# A helical minibinder on a helix-turn-helix domain: a case study in side-chain recognition

The target is a helix-turn-helix type 11 domain-containing protein from Bacillota. Domains of this family commonly bind DNA. The binder is a minibinder of 93 residues. All structures and outcomes below come from computation; none has been measured.

Target sequence: MGEKEGRNTRVLSLFVKLSYGDILKKKEEARHYQVTERTIQRDLETIRSVLEEERKMGRDDRMLLYDREQNGYKICRVYLSREDSHFCKW

Starting design: SSEEAAEELLRAMLRFAVNLVYGIQELRRMRLLLRFIREKAREAARDPDEAEKARFLREGYRELRRRIARTRQKVPEQPERDGAEIAEIAARQ

The two are predicted to dock like this:
Amino acid sequence: MGEKEGRNTRVLSLFVKLSYGDILKKKEEARHYQVTERTIQRDLETIRSVLEEERKMGRDDRMLLYDREQNGYKICRVYLSREDSHFCKW
Amino acid sequence: SSEEAAEELLRAMLRFAVNLVYGIQELRRMRLLLRFIREKAREAARDPDEAEKARFLREGYRELRRRIARTRQKVPEQPERDGAEIAEIAARQ
């Protein structure tokens, strides 16, 4: 019961931080939420999956990426076709 | 199963948050553009030789305002009342 509510709040918090430009590192997030890195990995995979579904349905243009230079996860917009737009901003 | 139901609930709540944040960020971008267009229209209006440019910019301003209003009227398919916490978190930004 408390675990389910804690997971939901954690996943939503991770998503909100990512959405506003934070780069998340699994080790730091695991420490902050007092869970394992495997737990954070599962949360991030859930976020990635939902974003992918919304993108496939045409309702969103973002994706979850791992940035190897910053060693963390971030949300970025998918680069649009040059014929329609040159916009690529995050 | 109980575990499957919990997962479906999480994904539904997350989808709602994803859609809400996307809409907020798009509205923010459109509002910034609206302010920019208004400023350029006012600049053009001060010069009689730029009257056609000023008219074009005012028309663009009105069209963008209408688009913003339409975007604000969009209702997520799942406007659950259980999302109050999510909305407050997103609204702080």
């Amino acid at each position: 019961m408390g675990e389910k509510e804690g997971r939901n709040t954690r996943v939503l918090s991770l998503f909100v931080k990512l959405s506003y430009g934070d780069i998340l590192k699994k080790k730091e997030e695991a420490r902050h939420y007092q869970v394992t890195e495997r737990t954070i990995q599962r949360d991030l995979e859930t976020i990635r999956s939902v974003l992918e579904e919304e993108r496939k349905m045409g309702r969103d243009d973002r994706m979850l990426l791992y940035d190897r230079e910053q060693n963390g996860y971030k949300i970025c917009r998918v680069y649009l076709s040059r014929e329609d737009s040159h916009f690529c901003k995050w | 199963s109980s575990e499957e139901a919990a997962e479906e609930l999480l994904r539904a709540m997350l989808r709602f948050a994803v859609n809400l944040v996307y809409g907020i960020q798009e509205l923010r971008r459109m509002r910034l553009l609206l302010r920019f267009i208004r400023e350029k229209a006012r600049e053009a209006a001060r010069d009689p030789d730029e009257a056609e440019k000023a008219r074009f910019l005012r028309e663009g301003y009105r069209e963008l305002r209408r688009r913003i209003a339409r975007t604000r009227q969009k209702v997520p398919e799942q406007p659950e009342r259980d999302g109050a916490e999510i909305a407050e978190i997103a609204a702080r930004q």

In the starting model, the binder's first helix does nearly all the work. Its middle is greasy: Leu10, Leu14, Ala17, Val18 and Val21 lie against a target surface built from Val11, Phe15, Ile47, Val50 and Leu51. Charged and polar side chains surround this core. Binder Glu7 forms a salt bridge with target Arg7, binder Arg11 pairs with target Glu53 and hydrogen-bonds to Ser49, and binder Arg15 pairs with target Glu54. Further along, binder Tyr22 rests on target Asp60, Asp61 and Arg62, while Glu26 forms a salt bridge with Arg77. Binder Arg29 sits close to that same arginine, a like charge. The second helix makes no steady contact.

Each variant below is made from the working design, the best predicted binder so far, and is compared with it.

## 1. Alanine in place of Glu80

This variant is predicted to bind better than the starting design, so it becomes the working design. Residue 80 lies in the binder's second helix and touches nothing steadily on the target, either as glutamate or as alanine. Nearby, binder Gln78 now rests against target Arg59. That is a small difference, and the contacts do not really explain the gain.

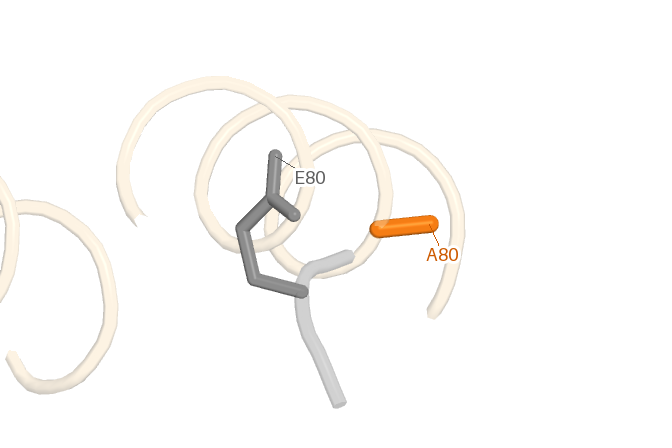
Alanine in place of Glu80, with the old side chain in gray and the new one in orange; no target residue is close enough to be drawn. Dashes in these pictures mark polar contacts in a single prediction; some don't hold up in repeat predictions, and the text doesn't count them.

## 2. Glutamine in place of Met13, serine in place of Val21, leucine in place of Ile24

With these three changes together, computed binding goes up, and all three are carried forward. All sit on the first helix. Met13 lies against target Asn8, whereas Gln13 hydrogen-bonds to it. Val21 packs against target Phe15 and Tyr20; Ser21 keeps Phe15, gives up Tyr20 and gains a hydrogen bond to Arg62. Residue 24 makes only a glancing contact with Tyr20 as isoleucine and none as leucine. Polar side chains probably suit the polar neighbors at 13 and 21, but the variant does not show which change matters most.

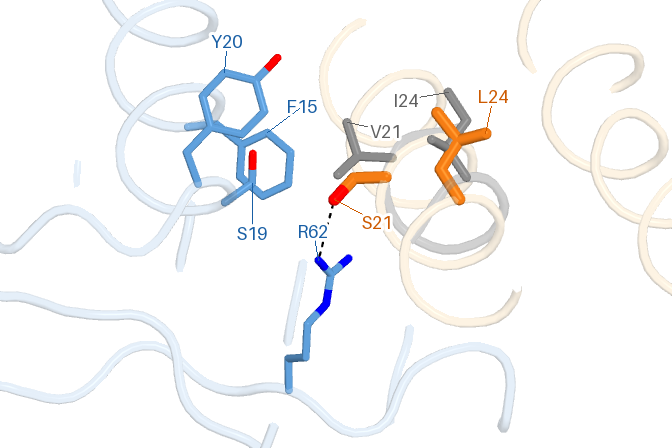
Serine in place of Val21 and leucine in place of Ile24, near target Phe15, Ser19, Tyr20 and Arg62.

## 3. Asparagine in place of Glu50

The modelled interaction gets weaker, and the working design stays as it is. Residue 50 is in a binder loop, without a steady target contact before or after the change. Elsewhere, binder Arg15 forms a salt bridge with target Glu54, while Gln78 loses its contact with Arg59. Since one contact is gained and another lost, both far from the change, the cause remains unclear.

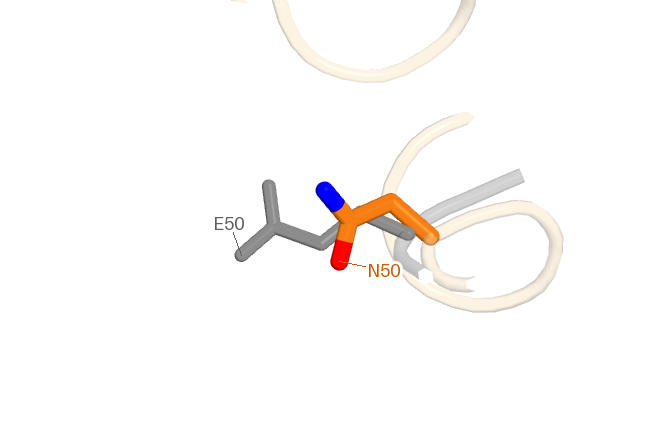
Asparagine in place of Glu50, with the old binder laid onto the new pose; no target residue is close enough to be drawn.

## 4. Methionine in place of Leu10

Predicted affinity is about level with that of the working design, which is kept. Leu10, near the start of the first helix, packs on target Arg7, Asn8 and Val11. Met10 keeps Asn8 and Val11 and exchanges Arg7 for Thr46. Binder Arg15 gains a salt bridge with Glu54, while Arg11 no longer packs on Val50. Both side chains are flexible enough and greasy enough to cover this patch, which may be why so little changes.

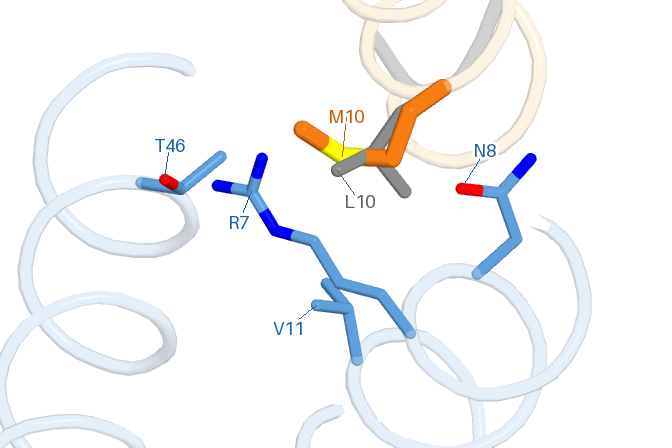
Methionine in place of Leu10, beside target Arg7, Asn8, Val11 and Thr46.

## 5. Isoleucine in place of Arg29

This is a poorer predicted binder, and Arg29 stays. The result is instructive because Arg29 sits near target Arg77, where two positive charges should repel. Isoleucine removes the repulsion but has only a slight contact with Arg77. Other contacts shift too: Gln25 loses its hydrogen bond to the backbone of target Ser19, and Arg11 loses its packing on Val50, while Arg15 gains a salt bridge with Glu54. Relieving the like charge evidently does not compensate for whatever else is lost in the model.

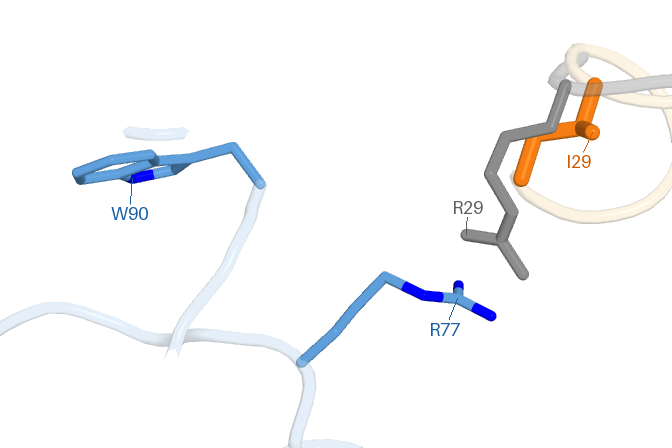
Isoleucine in place of Arg29, near target Arg77 and Trp90.

## 6. Methionine in place of Asn19

The variant is predicted to bind worse, so Asn19 remains. In the working design this first-helix residue lies at the margin, with only light contact to target Glu54 and Arg59. Met19 has no steady contact at all, and Gln78 also leaves Arg59. A greasy side chain is probably a poor match for two charged neighbors, though the contacts at stake are small.

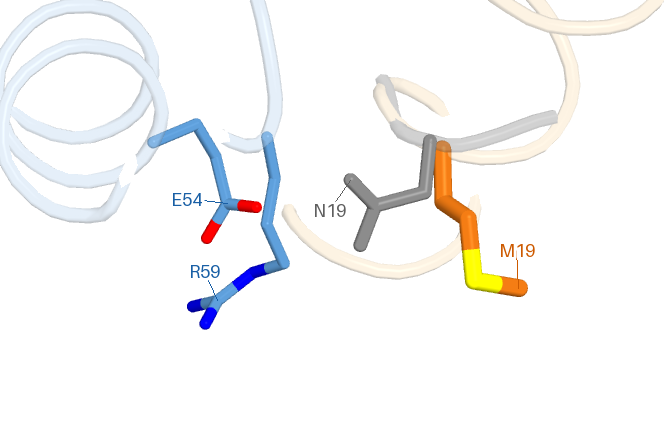
Methionine in place of Asn19, near target Glu54 and Arg59.

## 7. Alanine in place of Pro79

Predicted affinity rises, and this variant becomes the working design. Residue 79, in the second helix, touches no target residue in either form. Binder Gln25 gains a hydrogen bond to target Arg62, while Gln78 again loses Arg59, so that last contact does not seem essential. Alanine suits a helix better than proline does, and a steadier binder is one possible reason for the gain.

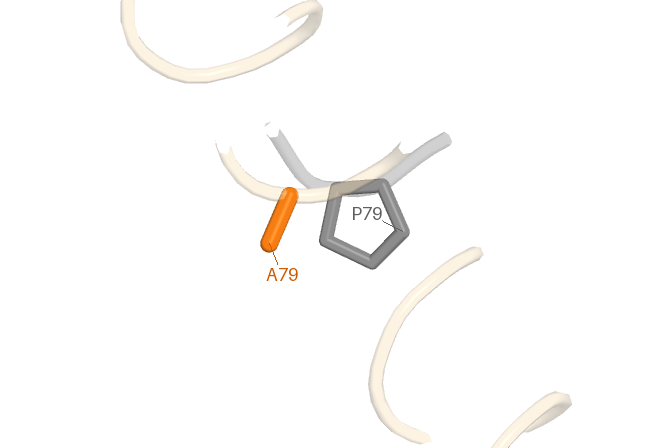
Alanine in place of Pro79; no target residue is close enough to be drawn.

## 8. Tryptophan in place of Val18

Computed binding goes down sharply, and Val18 is kept. Val18 sits in the center of the first helix, packed on target Phe15 and Leu51, and its backbone hydrogen-bonds to Arg62. With Trp18 the model no longer settles on a trustworthy placement, so its new contacts cannot be read. The likeliest reason is size: tryptophan is far bulkier than valine, and this spot is closely packed.

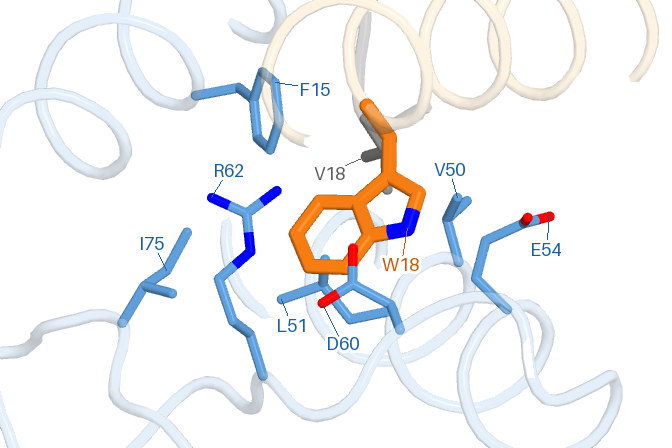
Tryptophan in place of Val18, among target Phe15, Val50, Leu51, Glu54, Asp60, Arg62 and Ile75.

## 9. Leucine in place of Arg11, methionine in place of Val18, aspartate in place of Tyr22

Together these changes give a much poorer predicted binder, and none is carried forward. Before them, Arg11 hydrogen-bonds to target Ser49, packs on Val50 and forms a salt bridge with Glu53. Tyr22 lies over Arg59, Asp60, Asp61 and Arg62 and hydrogen-bonds to Asp61. Afterwards, no reliable pose remains to examine. Leu11 cannot pair with Glu53, and Asp22 brings a negative charge towards two aspartates; either could contribute, as could Met18, but the variant does not separate them.

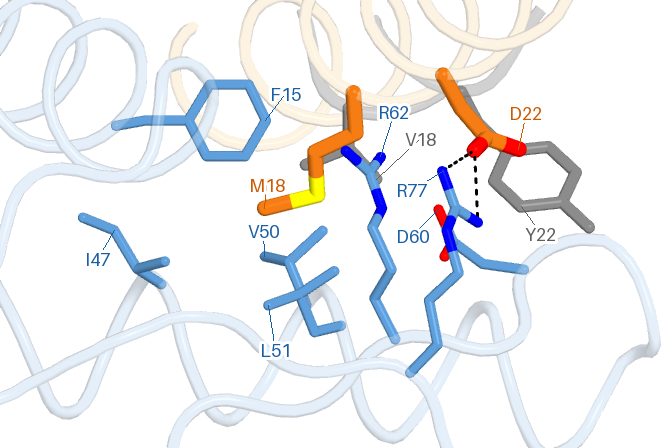
Methionine in place of Val18 and aspartate in place of Tyr22, near target Phe15, Ile47, Val50, Leu51, Asp60, Arg62 and Arg77.

## 10. Histidine in place of Leu14, leucine in place of Ala17, arginine in place of Tyr22

The modelled interaction gets far weaker, and the working design stands. Leu14 is the most deeply engaged side chain here, touching target Val11, Leu12, Phe15, Thr46, Ile47 and Val50. Ala17 packs on Phe15, and Tyr22 covers the Arg59 to Arg62 stretch. The new pose is too uncertain to interpret. Polar histidine in a greasy pocket is a plausible culprit, but Arg22, which nears two target arginines, is another.

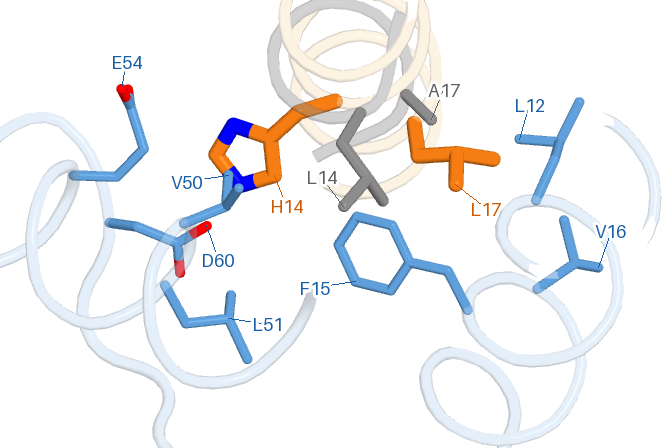
Histidine in place of Leu14 and leucine in place of Ala17, near target Leu12, Phe15, Val16, Val50, Leu51, Glu54 and Asp60.

## 11. Glutamate in place of Gln13

Predicted affinity hardly moves, and Gln13 is retained. Gln13 hydrogen-bonds to target Asn8 and packs on Leu12. Glu13 preserves the hydrogen bond but not the packing, while binder Arg15 comes to rest on Val50. Asparagine can hydrogen-bond with either side chain, which fits the near tie.

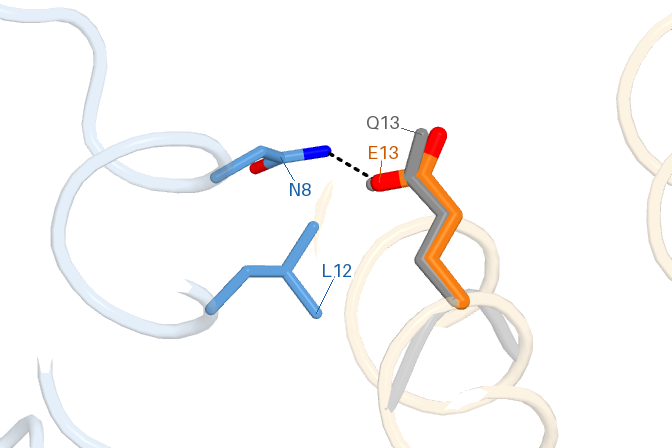
Glutamate in place of Gln13, beside target Asn8 and Leu12.

## 12. Histidine in place of Leu14

On its own, this change makes the variant bind far worse by prediction, and Leu14 stays. The leucine's six target contacts give way to a pose too uncertain to read. Histidine is more polar than leucine and probably fits poorly among Val11, Leu12, Phe15, Ile47 and Val50. This single change is enough for a large loss, whatever the other two changes in variant 10 add.

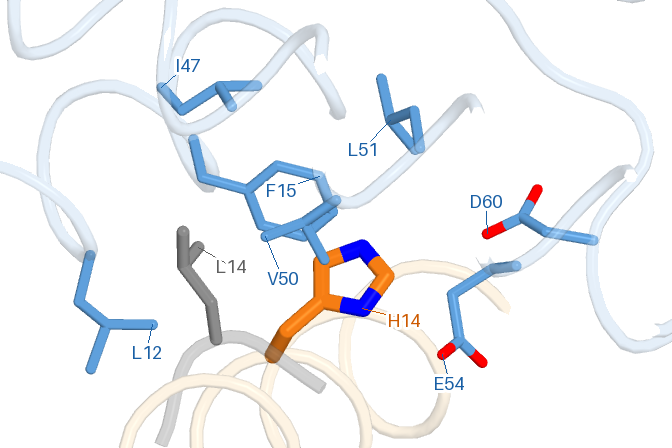
Histidine in place of Leu14, near target Leu12, Phe15, Ile47, Val50, Leu51, Glu54 and Asp60.

## 13. Threonine in place of Leu10, asparagine in place of Tyr22, lysine in place of Ala69

The trio is predicted to bind worse, and the working design is unchanged. Thr10 hydrogen-bonds to target Asn8 and still packs on Asn8 and Val11, but leaves Arg7. Asn22 hydrogen-bonds to the backbone of Arg59 and packs on Asp60, losing the rest of the tyrosine's contacts. Residue 69, in the second helix, touches nothing before or after. The smaller side chains at 10 and 22 probably cover less of the target, though their shares of the loss are unknown.

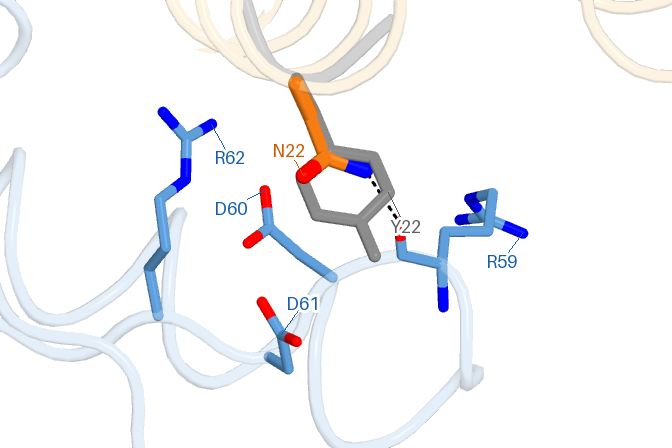
Asparagine in place of Tyr22, near target Arg59, Asp60, Asp61 and Arg62.

## 14. Leucine in place of Ala17

Computed binding stays about where it was, and Ala17 is kept. Ala17 packs on target Phe15; Leu17 does the same and adds Leu12. In exchange, neighboring Leu14 loses its contact with Val11. The larger side chain seems to gain in one place what the interface gives up in another.

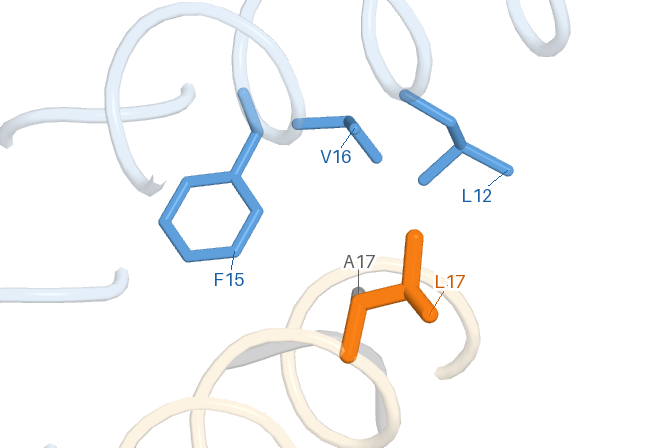
Leucine in place of Ala17, near target Leu12, Phe15 and Val16.

## 15. Aspartate in place of Glu7, tyrosine in place of Leu10, tyrosine in place of Leu14

Predicted affinity falls steeply, and all three changes are dropped. In the working design, Glu7 forms a salt bridge with target Arg7, Leu10 packs on Arg7, Asn8 and Val11, and Leu14 fills the greasy center. No dependable pose replaces that arrangement. Tyrosine is larger and more polar than leucine, which may be hard to accommodate at 14, but the three effects cannot be told apart.

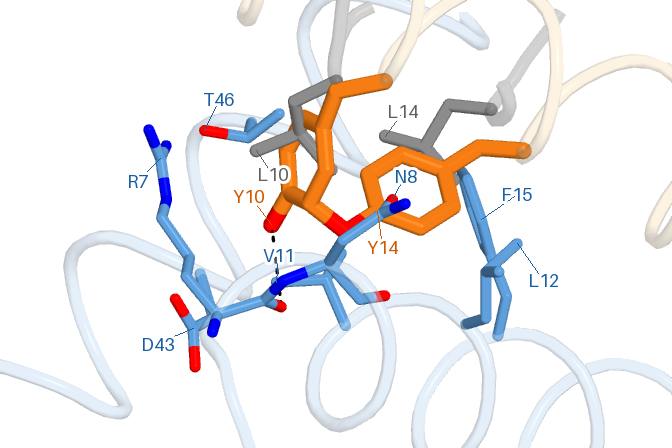
Tyrosine in place of Leu14 and of Leu10, near target Arg7, Asn8, Val11, Leu12, Phe15, Asp43 and Thr46.

## 16. Tyrosine in place of Leu10, isoleucine in place of Leu14, threonine in place of Ser21

This combination is a poorer predicted binder, and the working design holds. Tyr10 keeps all of the leucine's contacts, adds Thr46 and hydrogen-bonds to target Asp43. Thr21 matches Ser21, contact for contact. Ile14, however, holds only Val11, Thr46 and Val50, losing Leu12, Phe15 and Ile47. The different shape of isoleucine may therefore be the weak point, although no variant tests it alone.

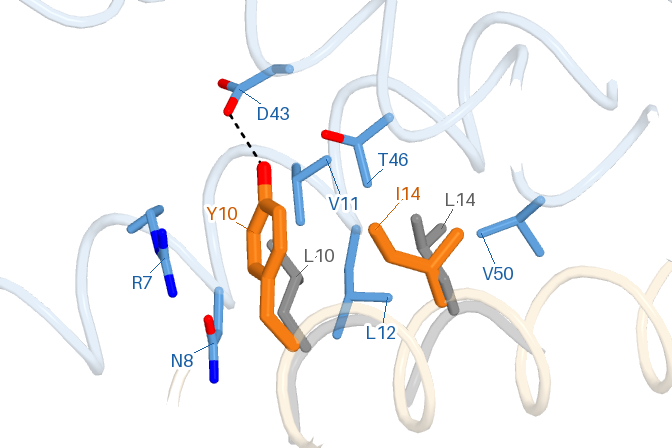
Isoleucine in place of Leu14 and tyrosine in place of Leu10, near target Arg7, Asn8, Val11, Leu12, Asp43, Thr46 and Val50.

## 17. Methionine in place of Arg11, methionine in place of Leu14, leucine in place of Ala17

The modelled interaction weakens, and none of these changes is kept. Met11 still packs on target Val50 but loses both the hydrogen bond to Ser49 and the salt bridge with Glu53. Met14 gives up Val11 and Thr46, while Leu17 adds Leu12. Gln13 also loses its hydrogen bond to Asn8. Because Leu17 alone makes little difference, the loss more likely comes from 11, from 14 or from the combination; an uncharged side chain at 11 cannot pair with Glu53.

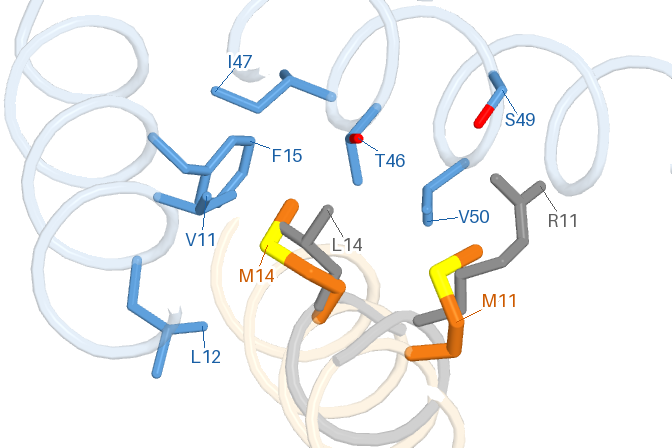
Methionine in place of Leu14 and of Arg11, near target Val11, Leu12, Phe15, Thr46, Ile47, Ser49 and Val50.

## The final design

The best predicted binder is the variant from section 7. It carries alanine in place of Glu80 and Pro79, glutamine in place of Met13, serine in place of Val21 and leucine in place of Ile24. It is predicted to bind far better than the starting design, and its modelled interface is confident.

Final design: SSEEAAEELLRAQLRFAVNLSYGLQELRRMRLLLRFIREKAREAARDPDEAEKARFLREGYRELRRRIARTRQKVPEQAARDGAEIAEIAARQ

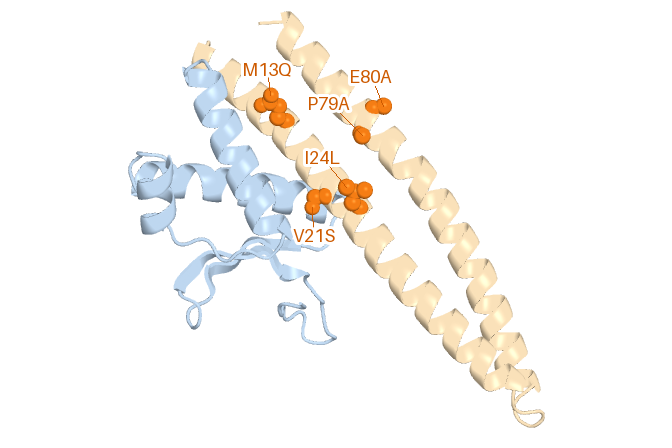
The whole final complex, with the target in pale blue, the binder in pale orange, and the side chains that differ from the start as orange spheres.

## What this target wants from a binder

The predictions favor one helix with a greasy center and a polar rim. Position 14 is the most demanding: leucine reaches target Val11, Leu12, Phe15, Thr46, Ile47 and Val50. Histidine alone brings a large predicted loss, and tyrosine, isoleucine and methionine appear only in combinations that do worse. At 18, compact valine is favored and tryptophan is to be avoided. Position 10 accepts leucine or methionine about equally, and position 17 accepts alanine or leucine.

Around that center, side chains that answer the target's charges and polar groups look best. Arginine at 11 meets Glu53 and Ser49; its greasy replacements occur only in losing combinations. Tyrosine at 22 spans Arg59 to Arg62, and aspartate, arginine and asparagine there also appear only in losing combinations. Glutamine or glutamate at 13 can serve Asn8, and serine at 21 reaches Arg62. Arginine at 29 is favored over isoleucine despite the nearby Arg77, so a like charge is not by itself reason enough for a greasy replacement.

Finally, residues that never touch the target still deserve attention. Alanine at 79 and 80 improves predicted binding and asparagine at 50 weakens it, for reasons the contacts do not reveal.